How do you hold on to a helical surface where aromatic and aliphatic side chains lie among charged ones? That is the problem posed by this site on a stanniocalcin-like protein from Mytilus. A binder has to cover the greasy patches while leaving tyrosine hydroxyls, lysines and carboxylates a partner or access to water.

The target sequence is: MTPLRYNMQDVRSECTDWAHNGTCDFYDCFEQRFPCGSSGYALGYGGKYCRKFQQPQFRSLFNAAGQVFLDKMSKCEMDAVLPFYEQQSITCSAEYDMVFKHQEDCYIQSGYCDVVLE

Our starting minibinder is: GRRRKLTKEQEKEIEKKLESFSKPMVKLQKMMFGEFSDDDDDDDDDEIFKPFFKRRKKMMKRVRKRAKKKLIKYYQ

Folding the sequences together gives this model.
Amino acid sequence: MTPLRYNMQDVRSECTDWAHNGTCDFYDCFEQRFPCGSSGYALGYGGKYCRKFQQPQFRSLFNAAGQVFLDKMSKCEMDAVLPFYEQQSITCSAEYDMVFKHQEDCYIQSGYCDVVLE
Amino acid sequence: GRRRKLTKEQEKEIEKKLESFSKPMVKLQKMMFGEFSDDDDDDDDDEIFKPFFKRRKKMMKRVRKRAKKKLIKYYQ
Repeated sequence: MTPLRYNMQDVRSECTDWAHNGTCDFYDCFEQRFPCGSSGYALGYGGKYCRKFQQPQFRSLFNAAGQVFLDKMSKCEMDAVLPFYEQQSITCSAEYDMVFKHQEDCYIQSGYCDVVLE
Repeated sequence: GRRRKLTKEQEKEIEKKLESFSKPMVKLQKMMFGEFSDDDDDDDDDEIFKPFFKRRKKMMKRVRKRAKKKLIKYYQ
């Protein structure tokens, strides 16, 4: 049974704006509000992927359509996490469960199947 | 439906496209989290990540299969 994490900071409009704009700093806000640690989703997975998807040397491995996919994927995942950021408390395992429920849909919505045609 | 038989050359092209897009993504996962192809490795890092990557692997197989179906339709 994973313990509840109560918020350590209030919801900040700057952080919700970052999630809507696809800005990876949102994951730091999430961690500050709900400290799940380096093995939690925000620091250990979502934030790592988000920042790597923005690195020029990684992006250069993709054509233009692939780079659009990377951006859409990052935004889709942050949009999926945002409702959890806005709650008063979470379990750190619930964050991972939510990602699994939406991760496949994010790949499809972000155009994975269309990018392979390019 | 309108399904036509693919040539061997078309099948090769489809696998090439799927692999070329997925290759940087697989390399990224290996660089960030290490290799998880051996489920029995004793890295003891974090029990949370082992079930996560198993579920992710199944999900990526479904996504790849869907992308392959779309490529097949494109060549038909």

All the structures and outcomes here are computed predictions, untested by experiment.

The binder uses two helices and the loop between them. Mutations are always in the binder, and the residues they touch are the target's. We compare each mutant with the current lead, initially the starting design.

We begin in helix 2 with p.Lys70His/p.Tyr74Asn. Lys70 lies against target Cys113 and forms a salt bridge with Asp114, while Tyr74 covers Leu117. The mutant ranks worse and cannot be placed reliably on the target. Losing the charge pair, the aromatic cover or both may be responsible.

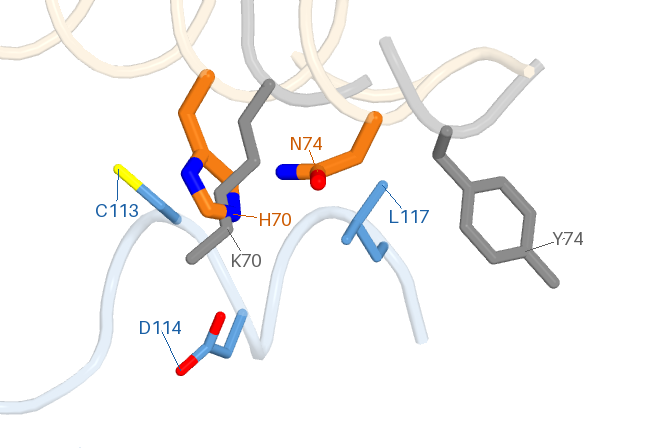
Binder mutations p.Lys70His/p.Tyr74Asn, old side chains gray and new ones orange, with target Cys113, Asp114 and Leu117 in blue. Dashes in these pictures mark polar contacts in a single prediction; the text goes by what most predictions agree on, which may be fewer bonds.

Next is p.Met32Gln/p.Arg56Asn/p.Met59Thr. Met32, in helix 1, meets target Lys48, Tyr49 and Lys52. In helix 2, Arg56 hydrogen-bonds to Tyr45 and Tyr107, and Met59 touches Gln103, Glu104 and Tyr107. The modelled interaction gets weaker, with no dependable structure. Polar replacements for the methionines plausibly sacrifice hydrophobic packing.

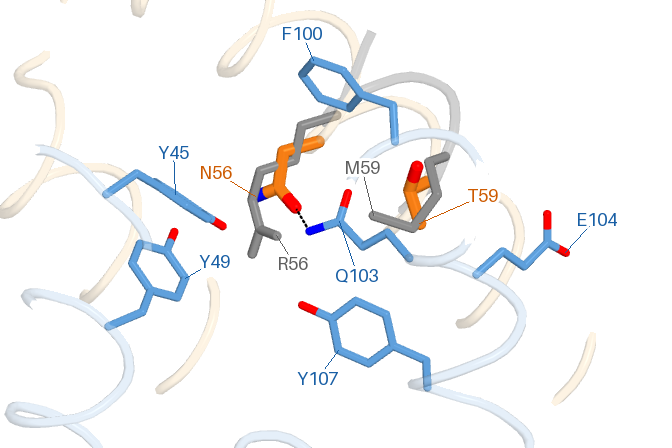
Mutations p.Arg56Asn/p.Met59Thr with target Tyr45, Gln103, Glu104 and Tyr107.

In p.Met31Ala/p.Val63Met, we change a methionine grazing target Lys52 and a valine resting on Tyr107 and Tyr112. The ranking is about the same. Ala31 makes no lasting contact, while Met63 keeps both tyrosines and adds Ile108, apparently without net benefit.

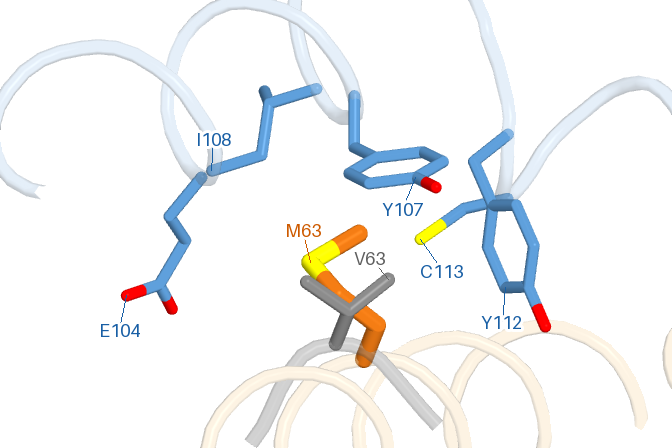
Mutation p.Val63Met with target Tyr107, Ile108 and Tyr112.

With p.Met25Ile/p.Val63His, the same valine changes alongside Met25, which sits against target Phe53 and Phe62. This ranks worse, and its placement is uncertain. Branched isoleucine or polar histidine may fit these aromatic patches poorly.

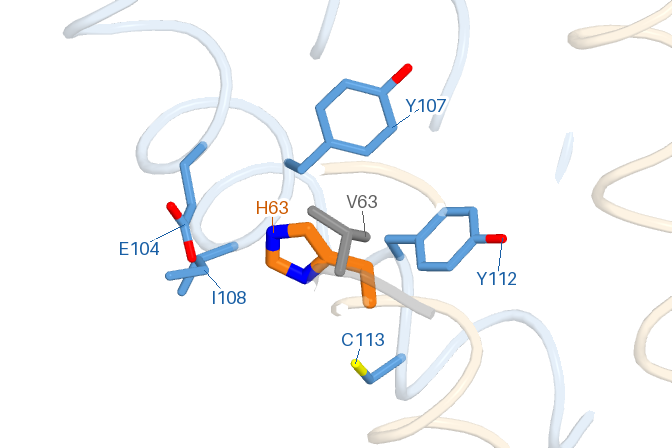
Mutation p.Val63His with target Tyr107, Ile108 and Tyr112.

Now take p.Lys17His/p.Phe53Leu/p.Arg55His. Lys17 brushes target Val116, Leu117 and Glu118, binder Phe53 touches Tyr45, and Arg55 pairs with Asp97 while lying on Phe100. The predicted interaction weakens. His17 gains a hydrogen bond to the Val116 backbone, but Leu53 scarcely reaches Tyr45 and His55 loses the salt bridge, losses that probably outweigh the gain.

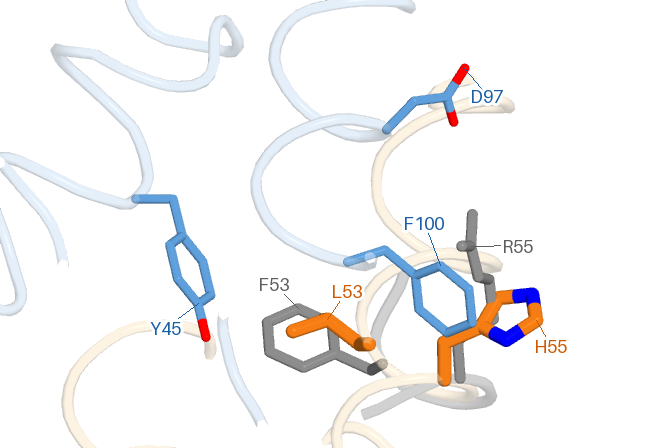
Mutations p.Phe53Leu/p.Arg55His with target Tyr45, Asp97 and Phe100.

Mutant p.Phe21Tyr/p.Arg62Thr alters both helices. Phe21 nestles among target Phe62, Phe69, Tyr112, Val115 and Val116, and Arg62 forms a salt bridge with Glu104. It ranks worse, without a trustworthy complex. A buried hydroxyl or the missing charge could each explain that.

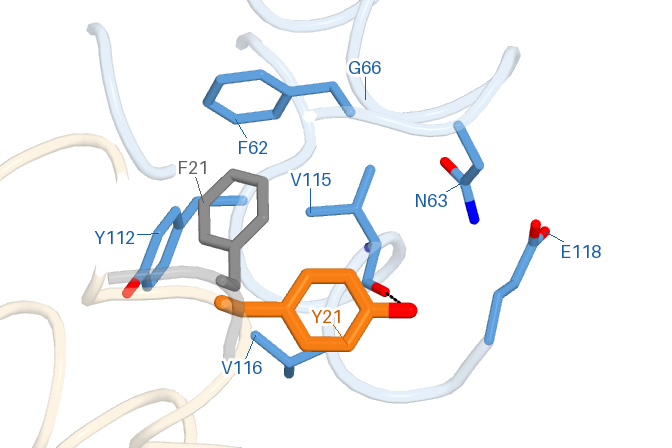
Mutation p.Phe21Tyr with target Phe62, Tyr112, Val115 and Val116.

What about p.Phe33Ser/p.Arg55Phe/p.Leu71Ile? Phe33 covers target Tyr45, Lys48 and Tyr49, Arg55 engages Asp97 and Phe100, and Leu71 meets Val116 and Leu117. The ranking hardly moves. Ser33 lets go, Phe55 trades the salt bridge for packing against Tyr96 and Phe100, and Ile71 keeps its partners. Gains and losses may cancel.

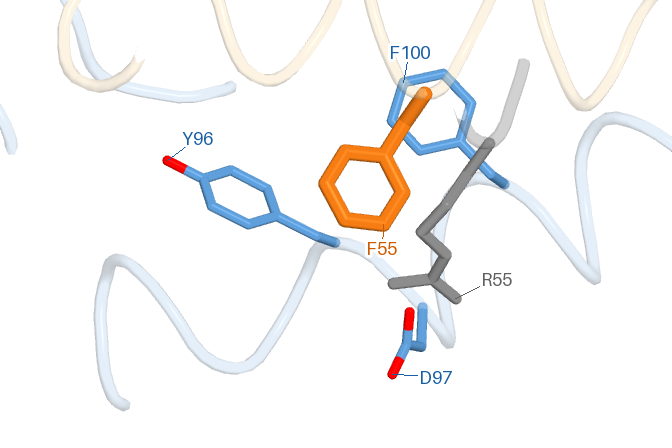
Mutation p.Arg55Phe with target Tyr96, Asp97 and Phe100.

Then comes p.Phe52Tyr/p.Met60Phe/p.Leu71Tyr. Loop residue Phe52 touches target Tyr45, Tyr96 and Phe100, Met60 touches Tyr107 and Tyr112, and Leu71 touches Val116 and Leu117. The modelled interaction is weaker and its geometry unclear. Every replacement is larger, so crowding is a reasonable guess.

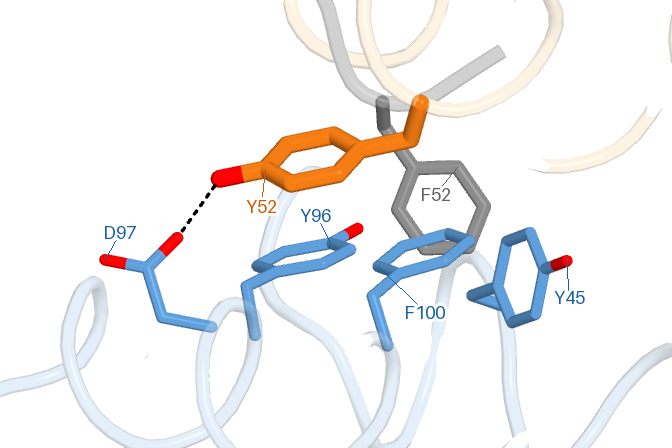
Mutation p.Phe52Tyr with target Tyr45, Tyr96 and Phe100.

In helix 1, p.Lys17Arg/p.Phe21Leu changes the lysine skimming the end of the target chain and the phenylalanine in the hydrophobic patch beside it. This mutant ranks far better and becomes the current lead. Arg17 hydrogen-bonds to the backbone of target Val116 and Leu117, while Leu21 keeps the old partners except Phe69. Guanidinium suits backbone carbonyls, and leucine may fit more easily, but we cannot separate their contributions.

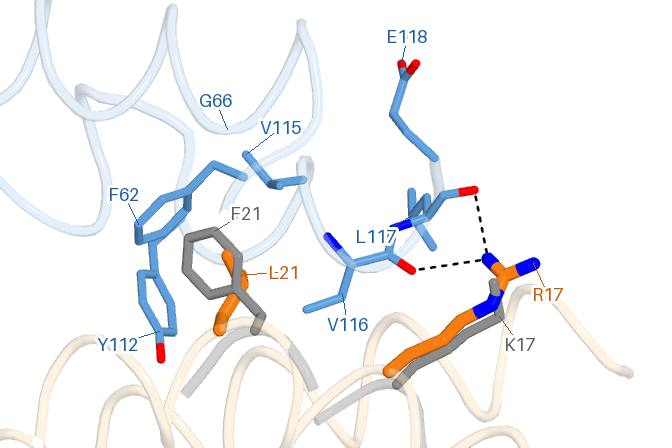
Mutations p.Lys17Arg/p.Phe21Leu with target Phe62, Tyr112, Val116 and Leu117.

On that background we have p.Ser22Tyr/p.Leu28Ala/p.Asp45Gln. Ser22 grazes target Tyr112, Leu28 contacts Tyr49, Lys52, Phe53 and Phe58, and loop residue Asp45 has no steady partner. The modelled interaction gets stronger, and all three mutations carry forward. Ala28 retains only Phe58, Tyr22 still just grazes, and Gln45 stays free. Binder Met25 now reaches target Phe69 and Leu70, so perhaps the helix settles differently.

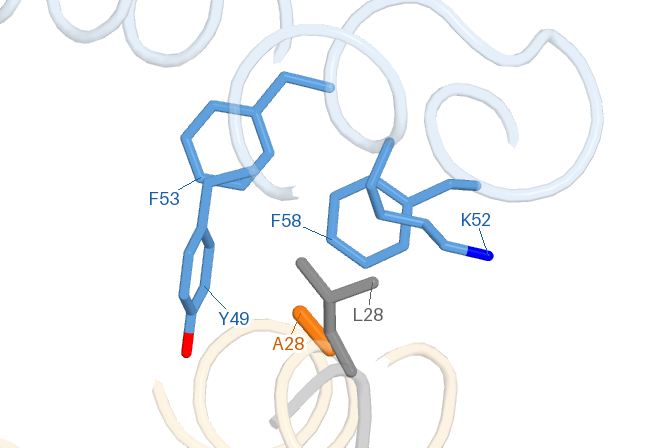
Mutation p.Leu28Ala with target Tyr49, Lys52, Phe53 and Phe58.

Consider p.Phe33Pro/p.Phe52Leu/p.Val63Gly. In the current lead, Phe33 covers target Gly44, Tyr45, Lys48 and Tyr49, Phe52 meets Tyr96 and Phe100, and Val63 meets Glu104, Tyr107, Ile108 and Tyr112. The result ranks far worse, with no reliable arrangement. Proline and glycine may destabilize the helices as well as remove packing.

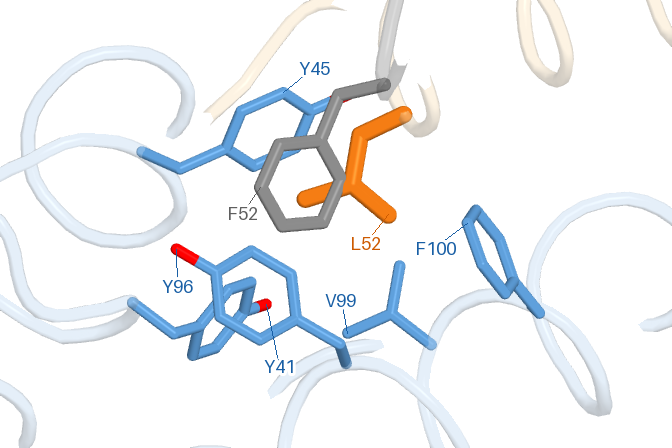
Mutation p.Phe52Leu with target Tyr45, Tyr96 and Phe100.

In p.Tyr22Trp/p.Arg62Tyr/p.Ala67Phe, the tyrosine being replaced brushes target Tyr112, the arginine pairs with Glu104, and the alanine tucks against Tyr112, Cys113 and Val116. The predicted interaction gets much weaker, and the contacts are uncertain. Phenylalanine may overfill alanine's space, and the charge pair is also forfeited.

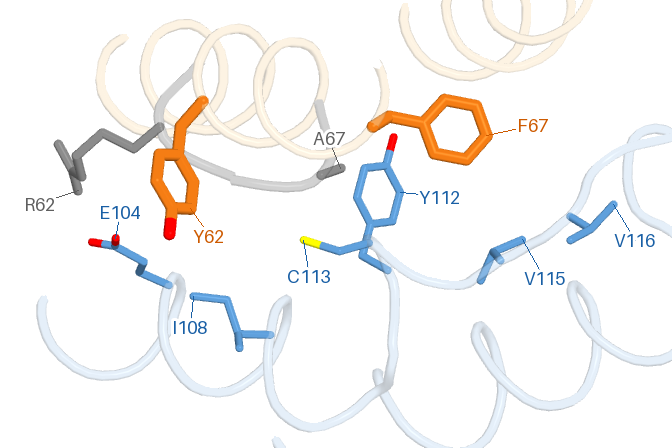
Mutations p.Arg62Tyr/p.Ala67Phe with target Glu104, Tyr112, Cys113 and Val116.

Mutant p.Phe36Gln/p.Tyr74His changes a loop residue without a steady partner and the tyrosine over target Leu117. It ranks about level, so the lead stands. His74 still touches Leu117, suggesting that a smaller ring suffices.

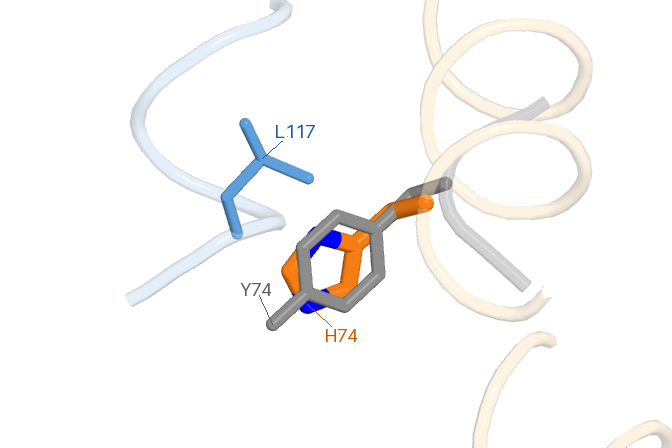
Mutation p.Tyr74His with target Leu117.

We turn to p.Leu21Asp/p.Arg56Asn/p.Arg62His. Leu21 sits among target Phe62, Tyr112, Val115 and Val116, Arg56 now hydrogen-bonds to Tyr49 and Tyr107, and Arg62 pairs with Glu104. This ranks far worse and yields no convincing complex. A carboxylate in the hydrophobic patch is a likely cost, though the other mutations may contribute.

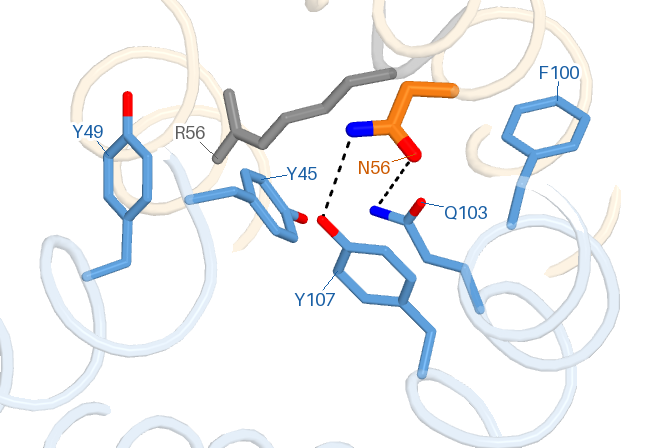
Mutation p.Arg56Asn with target Tyr45, Tyr49 and Tyr107.

With p.Arg17Phe/p.Val63Ile, we replace the arginine holding the target backbone and the valine beside target Tyr107 and Tyr112. The modelled interaction weakens sharply, leaving the placement in doubt. Phenylalanine cannot donate arginine's hydrogen bonds, although a poor isoleucine fit is also possible.

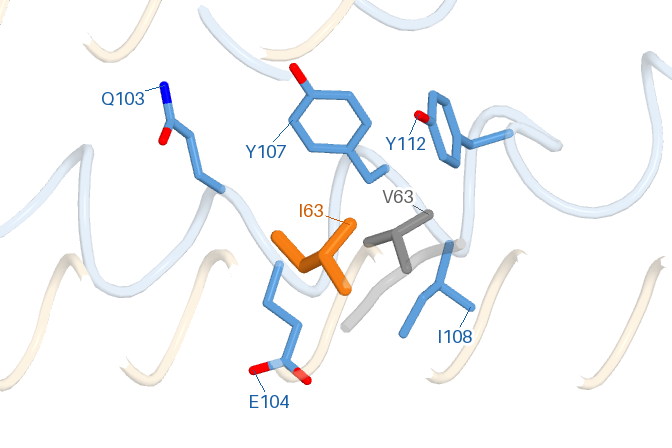
Mutation p.Val63Ile with target Glu104, Tyr107, Ile108 and Tyr112.

Next comes p.Met31Glu/p.Phe52Asn/p.Arg56Asp. Met31 rests on target Lys52, Phe52 on Tyr96 and Phe100, and Arg56 bonds to Tyr49 and Tyr107. The mutant ranks better and takes over as the current lead. Glu31 forms a salt bridge with Lys52, Asp56 hydrogen-bonds to Tyr45 and Tyr49, and Asn52 disengages. Binder Gln29 also gains a hydrogen bond to Tyr49. Together, these polar matches may more than repay the lost aromatic packing.

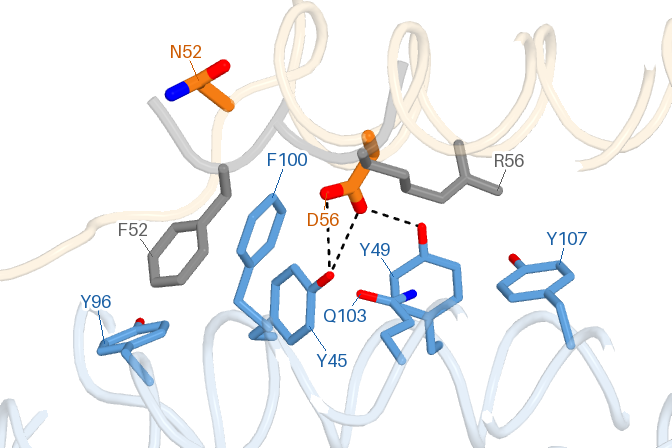
Mutations p.Phe52Asn/p.Arg56Asp with target Tyr45, Tyr49, Tyr96 and Phe100.

In helix 2, p.Asp56Glu/p.Arg64Glu/p.Ala67Ser changes that tyrosine-bound aspartate, an arginine grazing target Tyr112, and the alanine against Tyr112, Cys113 and Val116. It ranks worse. Glu56 keeps the hydrogen bonds and adds packing against Tyr49, while the others keep their partners, so the contacts do not explain the decline.

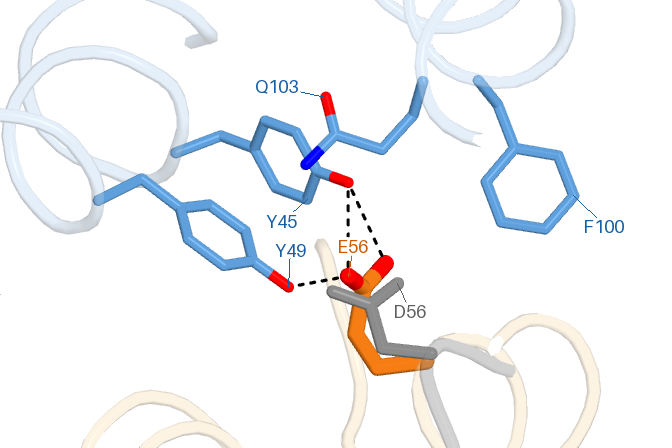
Mutation p.Asp56Glu with target Tyr45 and Tyr49.

The best design overall therefore carries p.Lys17Arg/p.Phe21Leu/p.Ser22Tyr/p.Leu28Ala/p.Met31Glu/p.Asp45Gln/p.Phe52Asn/p.Arg56Asp. It ranks far better than the start, and its interface is predicted with confidence.

Its sequence is: GRRRKLTKEQEKEIEKRLESLYKPMVKAQKEMFGEFSDDDDDDDQDEIFKPNFKRDKKMMKRVRKRAKKKLIKYYQ

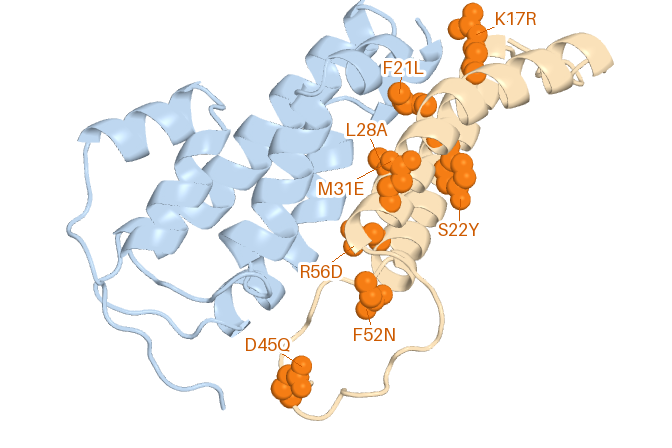
The whole final complex, with the target pale blue, the binder pale orange and side chains that differ from the start as orange spheres.

So what does this target want? Because the mutations come in groups, preferences at single positions are inferences. In binder helix 1, the predictions favor arginine at 17 for the target backbone at Val116 and Leu117, together with leucine at 21 and methionine at 25 for the hydrophobic patch around Phe62. Alanine suffices at 28, Glu31 complements target Lys52, and Met32 covers Lys48 and Tyr49.

In helix 2, they favor aspartate at 56 for the hydroxyls of target Tyr45 and Tyr49. Nonpolar side chains at 59, 60 and 63 cover target Tyr107, a small alanine at 67 fits against Tyr112, and Leu71 and a ring at 74 cover Leu117. Basic residues at 62 and 70 pair with target Glu104 and Asp114.

The predictions generally disfavor combinations that put polar groups at binder position 21, add aromatic bulk at 60 or 67, remove the basic residues at 62 or 70, or bring proline and glycine into the helices. They favor modestly sized hydrophobic side chains, bordered by polar groups that each find a partner.